# Side-chain changes in a minibinder against a streptococcal DUF4304 protein

A glutamine on a β-strand of the target, hydrogen-bonded to neighbouring helices of the binder, was the most distinctive residue of this site. The target was a DUF4304 domain-containing protein from Streptococcus, or possibly one domain of it, and the binder was a helical design of 63 residues. Every structure and every effect on binding described here came from computation, not experiment.

Target sequence: MKEAKELFVKNGFSRLKRTHNYYKIDHDFYTVIYFQRKSDGTAYFVNIGLHPLFLDAGLLEEVDCALRTRLGSIDHRNGMDQAELEKAVQEAIDFTAQYSSYSTVFSSIDPEKDLEKDWLLKQFSISKVNLCRLYVEYYDSIDSKKLALDFANYGLSITPKIASVPKKFFKTYIRSGEIIKTTY

Starting binder: MKRKLTKKNRKFLEVAQEEGLDFEIKQGLDQENGDKQAAADYLIKQLKKHIERYAPEILQYLK

Modelled complex:
Amino acid sequence: MKEAKELFVKNGFSRLKRTHNYYKIDHDFYTVIYFQRKSDGTAYFVNIGLHPLFLDAGLLEEVDCALRTRLGSIDHRNGMDQAELEKAVQEAIDFTAQYSSYSTVFSSIDPEKDLEKDWLLKQFSISKVNLCRLYVEYYDSIDSKKLALDFANYGLSITPKIASVPKKFFKTYIRSGEIIKTTY
Amino acid sequence: MKRKLTKKNRKFLEVAQEEGLDFEIKQGLDQENGDKQAAADYLIKQLKKHIERYAPEILQYLK
């Protein structure tokens, strides 16, 4: 892991104190890379968090980011292979560099027709309901109120009855255009 | 050794799956080699505030 730290630092990442999360601010995103040890110690999962800056949050661990994904794993059954580790670190860094701008990440789509096919649902750990919340906040942040309202209306229509937090978020935005600050 | 899935955790996982937490459940299963009781424990421990920010009512199945 010491050699991984050097590769992270060389590429502008810092370690979040008392954790194994490596973070930086990269264009439009607070970006996190986290190598998560599997419970039986046989592997490390390569986790990525992308938290768009329009959400205005402090320093987060990967698990608290709005967009989370797992790129793969590193075998650990016979200890850490240094070449495999460095390759995984570089692939993670390259992924975050590829998806560092709002225009690369967020799509101009009709939520009712296109949300199911949006790449974010396939790539990231985010529900349809939470993706609608994210799009509401994005389009509101760039003053695209019509698009934000489209996502709020569709999001409300698909929100399960038990999911009280997003339901309140959508109803409030539809009623008054107000964003209820939440975490994802 | 896999732990037996309790009635409460079985219901928790069923409701979570119905409410769209499929990815989180898969992460727990991957973390715990398919052990459903351990995966439920993982979700509770690691993702509780994520659940609270979405559908806190699901947490009632842990009492």
């Amino acid at each position: 892991m010491k050699e991984a730290k050097e590769l992270f630092v060389k590429n502008g990442f810092s370690r979040l104190k008392r954790t194994h999360n490596y973070y930086k601010i990269d264009h439009d995103f607070y970006t996190v890379i986290y190598f998560q040890r599997k419970s039986d110690g046989t592997a490390y999962f390569v986790n990525i968090g992308l938290h768009p800056l329009f959400l205005d949050a402090g320093l987060l661990e990967e698990v608290d980011c709005a967009l989370r994904t797992r790129l793969g794993s590193i075998d650990h059954r016979n200890g850490m292979d240094q070449a495999e580790l460095e390759k995984a670190v570089q692939e993670a860094i390259d992924f975050t560099a590829q998806y560092s701008s709002y225009s690369t990440v967020f799509s101009s789509i009709d939520p009712e027709k296109d949300l199911e096919k949006d790449w974010l649902l396939k790539q990231f750990s985010i529900s349809k309901v939470n993706l609608c919340r994210l799009y509401v906040e994005y389009y509101d942040s760039i003053d695209s109120k019509k698009l934000a309202l489209d996502f709020a209306n569709y999001g409300l229509s698909i929100t399960p009855k038990i999911a009280s937090v997003p339901k309140k978020f959508f109803k409030t935005y539809i009623r008054s255009g107000e964003i209820i600050k939440t975490t994802y | 050794m896999k732990r037996k899935l309790t009635k409460k955790n079985r219901k928790f996982l069923e409701v979570a799956q119905e409410e769209g937490l499929d990815f989180e459940i898969k992460q727990g299963l991957d973390q715990e080699n398919g052990d459903k009781q351990a995966a439920a424990d993982y979700l509770i421990k690691q993702l509780k505030k994520h659940i609270e920010r979405y559908a806190p009512e699901i947490l009632q199945y842990l009492k």

That glutamine, Gln36, met the binder's Gln31 and Tyr42, while binder residues 31 to 33 engaged the adjoining stretch from Arg37 to Asp40. Elsewhere the target offered charged partners in Asp64 and Arg68, and a largely nonpolar surface around Val129, Ile162, Ala163 and Pro166. Each mutant was made from the best design so far, the incumbent, and compared with it.

## E19S

With E19S, predicted binding was much stronger. Glu19, in the binder's first helix, had rested against the target's Pro160 and Ile162, neither of which offers a side-chain partner for a carboxylate. Serine only grazed them, and the binder's Ile58 now settled against Ile162. Removing a long, charged side chain probably let a better-suited hydrocarbon cover this patch. The mutant became the incumbent.

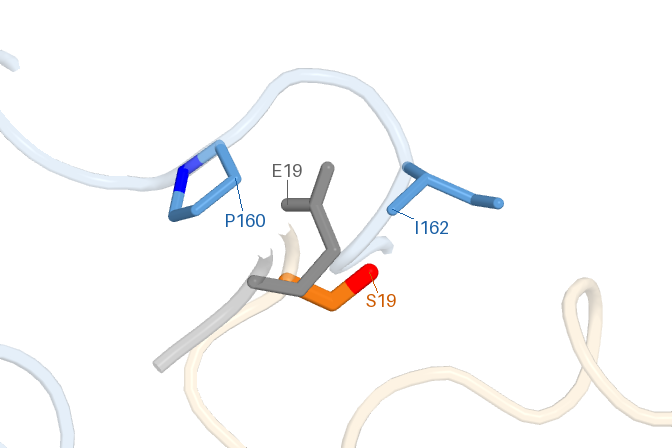
E19S beside the target's Pro160 and Ile162, with the old side chain in gray, the new one in orange and target residues in blue. These views use one predicted model apiece and draw its polar contacts as dashes; the text counts only contacts that most of the models share.

## E24F

E24F lowered predicted affinity. Glu24, in helix 2, had formed a salt bridge with the target's Arg68 in the starting design but had no consistent partner in the incumbent. Phenylalanine merely brushed Arg68. The change may have given up a loose electrostatic attraction without burying the ring in return.

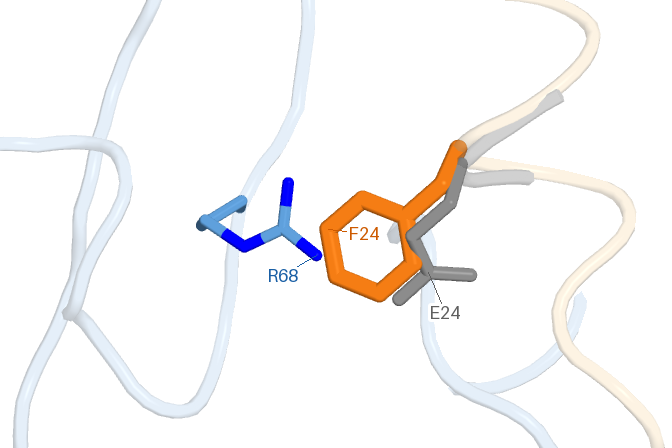
E24F and the target's Arg68.

## R53M

R53M was predicted to be neutral. Arg53, in helix 3, had made a salt bridge with the target's Asp64, hydrogen-bonded to Thr183 and lain against Thr183 and Tyr184. Methionine kept only the packing with Thr183. The arginine's polar contacts therefore seemed to add little net benefit, as often happens where water competes for them. The incumbent kept Arg53.

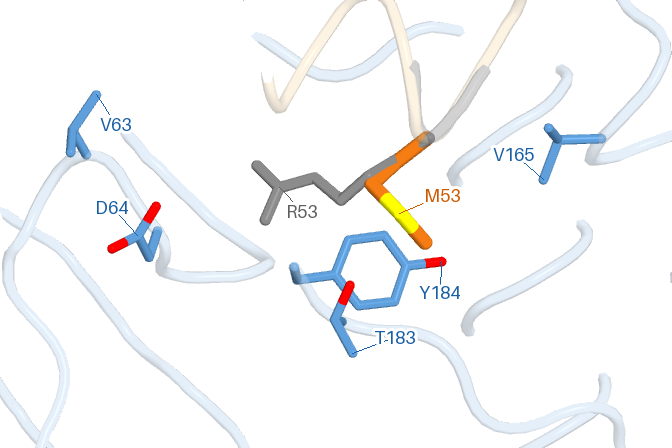
R53M among the target's Val63, Asp64, Val165, Thr183 and Tyr184.

## Q27V

Predicted binding was weaker with Q27V. Gln27, in helix 2, had hydrogen-bonded to the target's Arg68, whereas the short, nonpolar valine only skimmed Arg70. The binder's Glu24 picked up Arg68 and its Gln31 leaned on Ser39, but Gln31 lost its bond to the target's Gln36, and the binder's Phe23 came away from Ile126. Valine apparently lacked the reach to keep this helix seated as before.

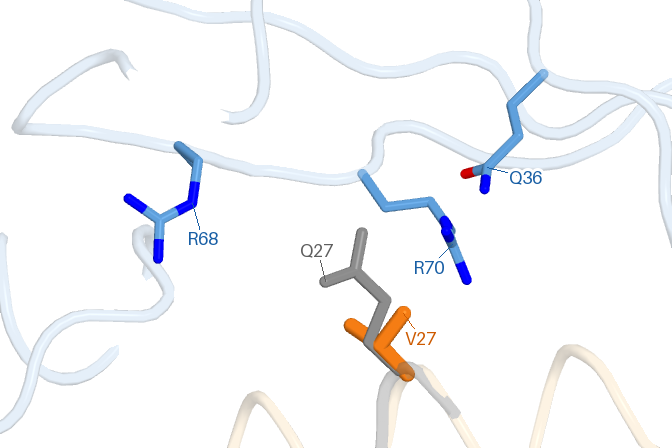
Q27V with the target's Gln36, Arg68 and Arg70.

## Q31E

Q31E was predicted to be strongly deleterious. Gln31, near the end of helix 2, had hydrogen-bonded to the target's Gln36, Ser39 and the backbone of Arg37, while lying against Lys38. With glutamate, the binder could not be placed reliably. Glutamate has nearly the same shape but cannot donate hydrogen bonds, so the loss of the amide NH2, together with a charge in a close-fitting site, was a likely cause.

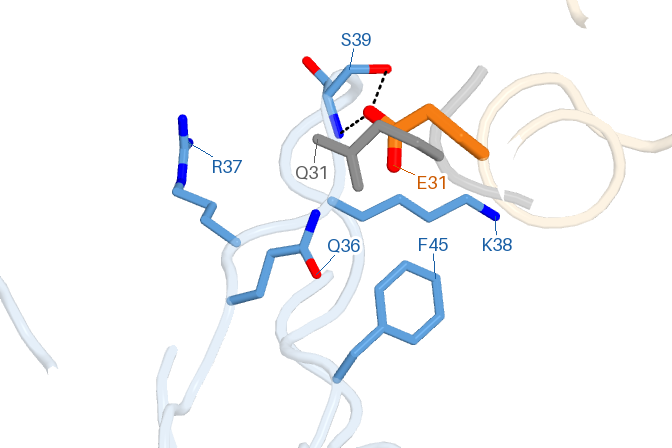
Q31E amid the target's Gln36, Arg37, Lys38, Ser39 and Phe45.

## S19R

S19R sharply reduced predicted binding. The binder's Ser19 had made only glancing contact with the target's Pro160 and Ile162, and the arginine mutant gave no trustworthy model of the complex. Since glutamate had also fared worse than serine, the position seemed to disfavor long, charged side chains of either sign.

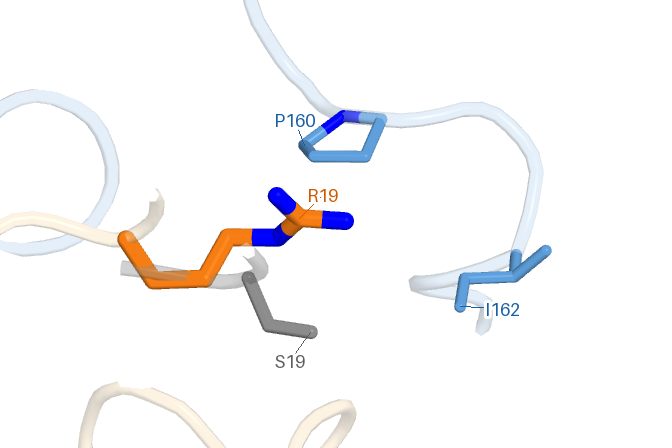
S19R next to the target's Pro160 and Ile162.

## A55I

Predicted affinity was much lower for A55I. Ala55, in the loop after helix 3, had sat against the target's Ala163, and isoleucine did the same. However, the binder's Tyr54 lost its packing with Val129, its Lys49 the salt bridge with Asp64, and its Phe23 the contact with Ile126. New contacts from binder Glu24 and Gln27 to target Arg68 and Arg70, respectively, did not compensate. The branched side chain may have acted as a wedge where there was room for little more than a methyl group.

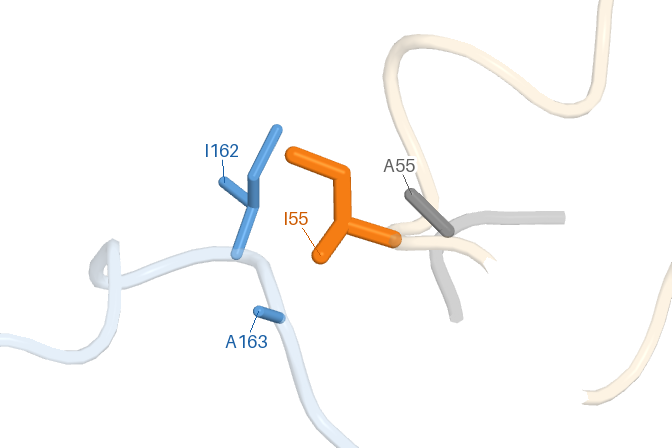
A55I with the target's Ile162 and Ala163.

## Q31Y

Q31Y was predicted to diminish binding severely. The hydrogen bonds from the binder's Gln31 to the target's Gln36, Arg37 and Ser39 had come from a compact amide, and with tyrosine no dependable binding mode emerged. A rigid ring with a distant hydroxyl probably could neither fit the same space nor reproduce that geometry.

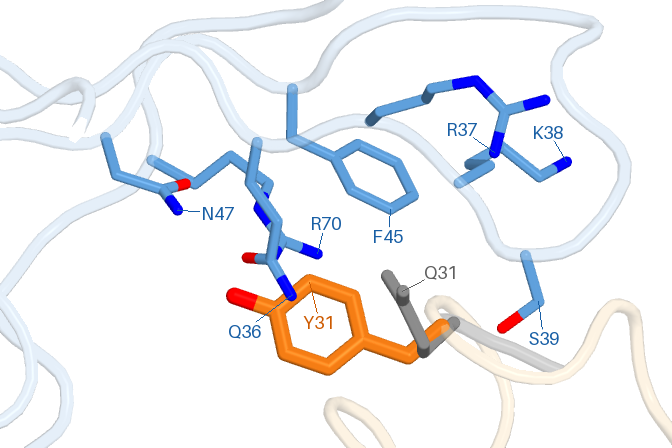
Q31Y laid onto the earlier design's pose, with the target's Gln36 to Ser39, Phe45, Asn47 and Arg70.

## Q27N

With Q27N, predicted binding was far weaker. Asparagine retains the amide with which the binder's Gln27 had reached the target's Arg68, but is one methylene shorter. The binder's placement became uncertain, so no new contacts could be read. The result suggested that an amide was of little use here without the length to deliver it.

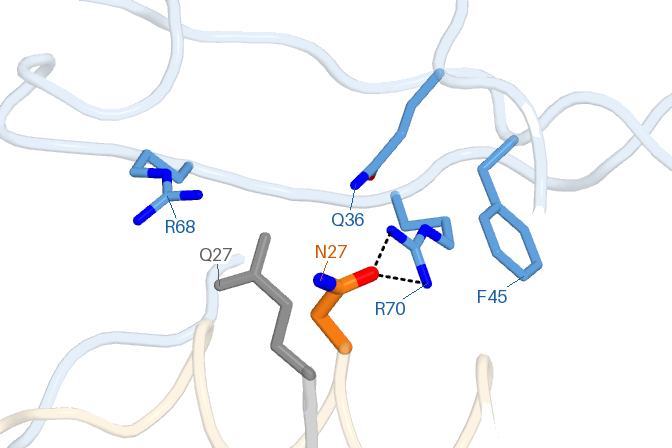
Q27N near the target's Gln36, Phe45, Arg68 and Arg70.

## E32A

E32A reduced predicted binding. Glu32, at the end of helix 2, had hydrogen-bonded to the target's Ser39, and alanine made no lasting contact. The neighbouring Gln31 also rearranged, gaining a bond to the backbone of Ser39 but losing those to the target's Gln36 and Arg37. Glu32 may thus have helped to hold its neighbour in register.

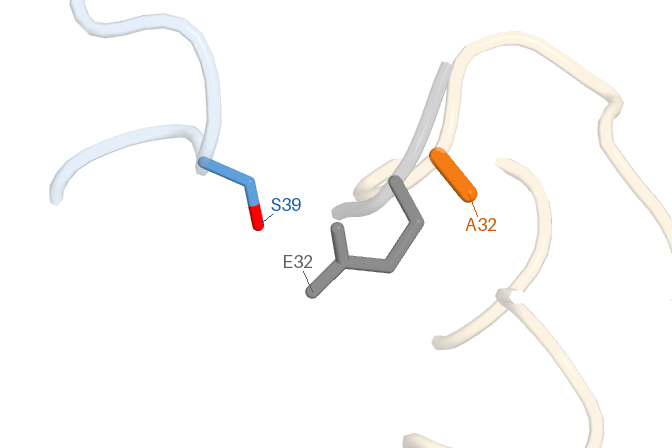
E32A and the target's Ser39.

## Q27D

Q27D gave a much lower predicted affinity. In place of the bond to Arg68, aspartate hydrogen-bonded to the target's Gln36 and formed a salt bridge with Arg70, and the binder shifted. Its Glu18 now touched the target's Pro160, and its Asp22 met Ser125 and Ile126. Meanwhile binder Phe23 left Ile126, and binder Gln31 lost Gln36 and the Arg37 backbone. The short side chain seemed to have found attractive partners at the expense of the wider interface.

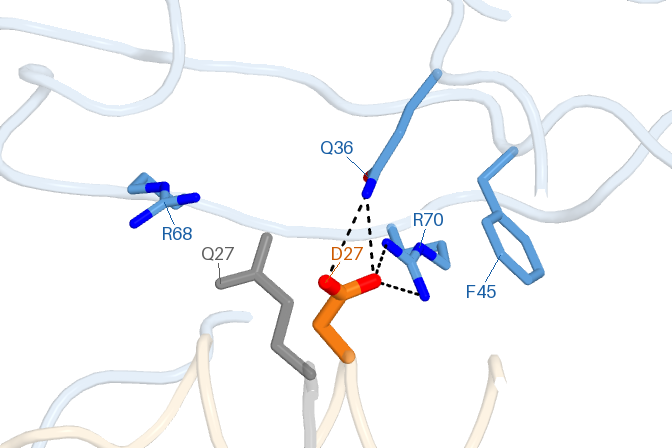
Q27D with the target's Gln36, Phe45, Arg68 and Arg70.

## Q27Y

Predicted binding was essentially unchanged by Q27Y. Tyrosine gave up the hydrogen bond to the target's Arg68, but lay against Arg68, Arg70 and Ser125 and hydrogen-bonded to the serine. Aromatic rings pack well against arginines, and the exchange appeared to be even. Set beside valine, asparagine and aspartate, this suggested that reach mattered more than any particular functional group. Gln27 stayed in the incumbent.

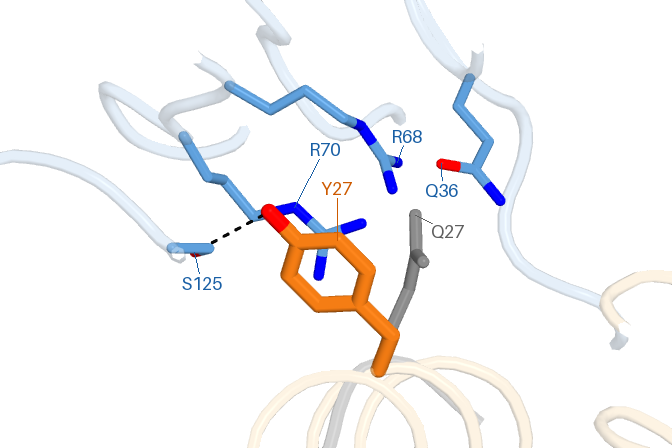
Q27Y among the target's Gln36, Arg68, Arg70 and Ser125.

## Y42D

Y42D was predicted to be highly deleterious. Tyr42 had extended from helix 3 to hydrogen-bond with the target's Gln36, and the mutant yielded no convincing arrangement of the two proteins. Aspartate was probably too short to span that gap. Replacing a large ring with a charge might also have disturbed the binder's own helical packing.

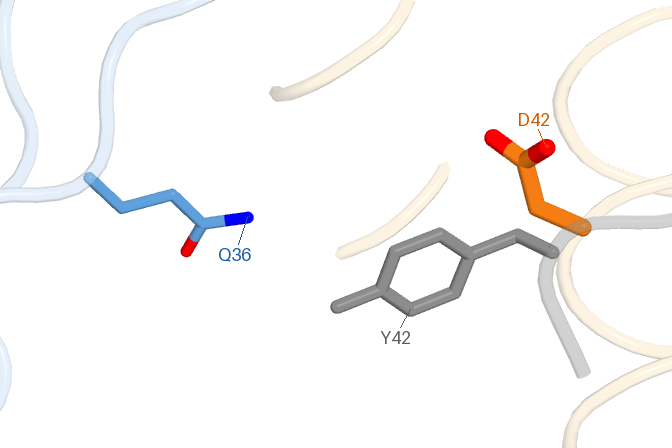
Y42D and the target's Gln36.

## F23H

F23H left predicted affinity about the same. Phe23, in helix 2, had covered the target's Ser125 and Ile126, and histidine covered both too, while the binder's Glu24 regained its salt bridge with Arg68. A flat ring seemed sufficient on this loop, even a more polar one. The change was not carried forward.

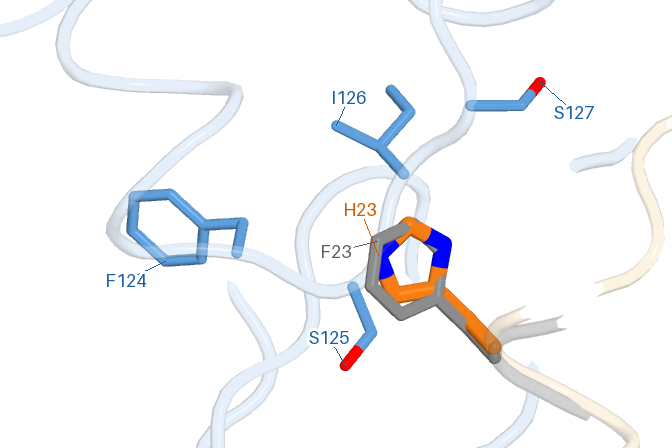
F23H against the target's Phe124, Ser125, Ile126 and Ser127.

## Y54M

Predicted binding was greatly reduced by Y54M. Tyr54, at the end of helix 3, had nestled among the target's Val129, Asn130, Ala163 and Pro166, with a main-chain hydrogen bond to Val165. The methionine mutant had no well-defined position on the target. Hydrophobicity alone was apparently not enough, perhaps because a thin, flexible chain could not fill the space as a broad ring did.

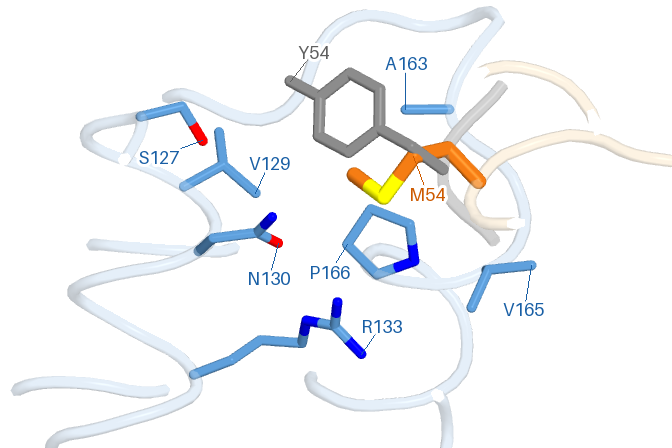
Y54M surrounded by the target's Ser127, Val129, Asn130, Arg133, Ala163, Val165 and Pro166.

## N9K

N9K was predicted to boost binding substantially. Neither asparagine nor lysine at this helix 1 position kept any regular contact with the target, and the differences lay in helix 3. The binder's His50 moved its packing from the target's Val63 to Arg68. The binder's Arg53 lost its salt bridge with Asp64, packed against Thr182 instead of Thr183, and gained a hydrogen bond from its backbone to the target's Arg133. The effect was presumably indirect, though the contacts did not reveal how lysine produced it. This mutant, which also carried E19S, became the incumbent.

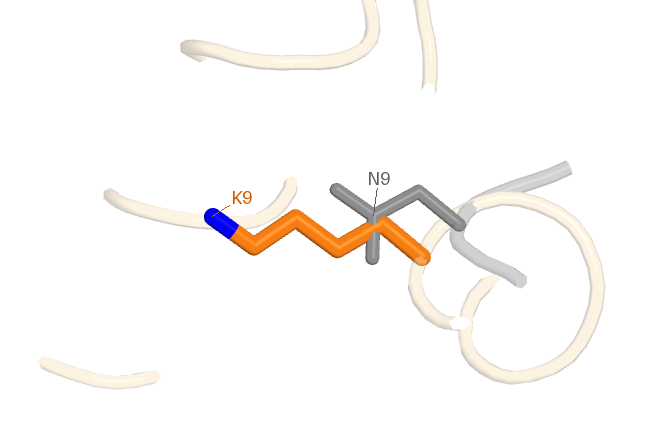
N9K, with no target residue close enough to be drawn.

## F23A

F23A made predicted binding much weaker. Alanine still touched the target's Ser125 but no longer reached Ile126, and the binder's Gln27 lost its bond to Arg68. The binder's Glu24 paired with Arg68 instead, and its Arg53 moved back from Thr182 to Thr183. Given that histidine had been tolerated, the bulk of a ring over Ile126 was probably what this position supplied.

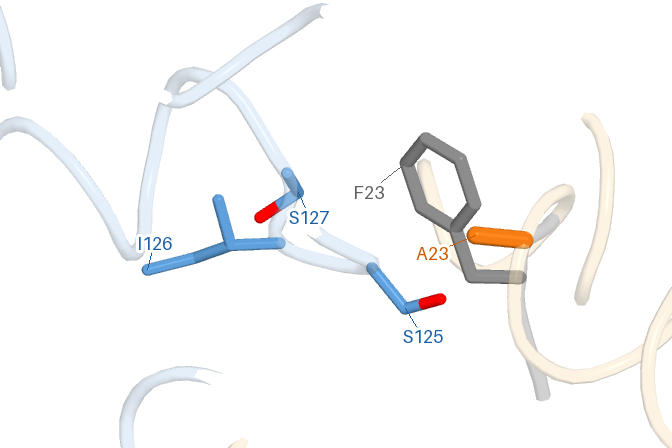
F23A beside the target's Ser125, Ile126 and Ser127.

## V15A

V15A was predicted to be roughly neutral. Val15, in helix 1, had been at the very edge of contact with the target's Ile162, and alanine made no persistent contact. There seemed to be little to lose at this rim position, and the incumbent kept its valine.

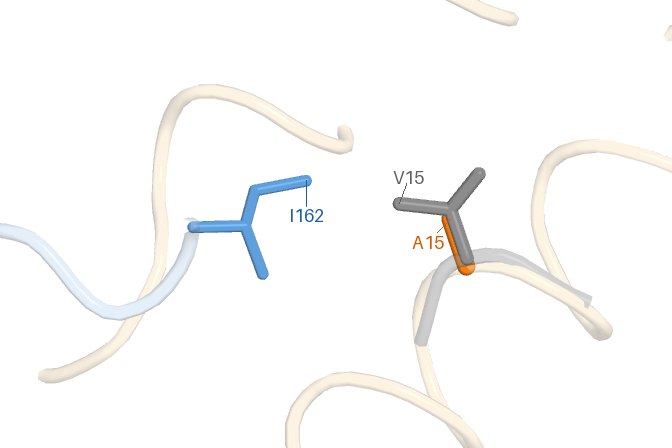
V15A and the target's Ile162.

## The final design: E19S/N9K

The best design overall was E19S/N9K, with a confidently modelled interface and much stronger predicted binding than the starting design.

Final binder: MKRKLTKKKRKFLEVAQESGLDFEIKQGLDQENGDKQAAADYLIKQLKKHIERYAPEILQYLK

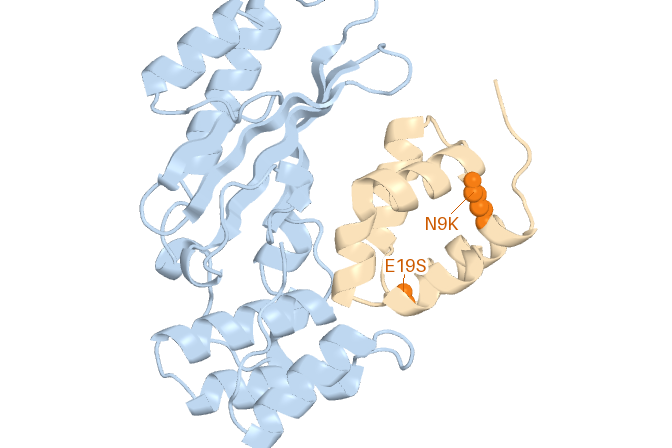
The final complex, with the target in pale blue, the binder in pale orange and the side chains changed by E19S/N9K as orange spheres.

## What this target wanted from a binder

The predictions favored a polar anchor and an aromatic one. The polar anchor was the binder's Gln31, whose amide fitted the target's Gln36 to Ser39 segment, supported by a hydrogen-bonding Glu32 and a long-reaching Tyr42. The aromatic anchor was the binder's Tyr54, set among the target's Val129, Asn130, Ala163 and Pro166. Between them, the predictions favored a ring at binder position 23 to cover Ile126, and a long side chain at 27, glutamine or tyrosine, to reach Arg68.

Facing the target's Pro160 to Ala163 loop, small residues did best: serine at binder position 19 and alanine at 55. Lysine was favored over asparagine at 9 for reasons that remained unclear, while alanine at 15 and methionine at 53 were tolerated. The changes to avoid, by these predictions, were long charged residues at 19, phenylalanine at 24, charge or a ring at 31, bulk at 55, shorter side chains at 27, 32 and 42, and loss of the ring at 23 or 54.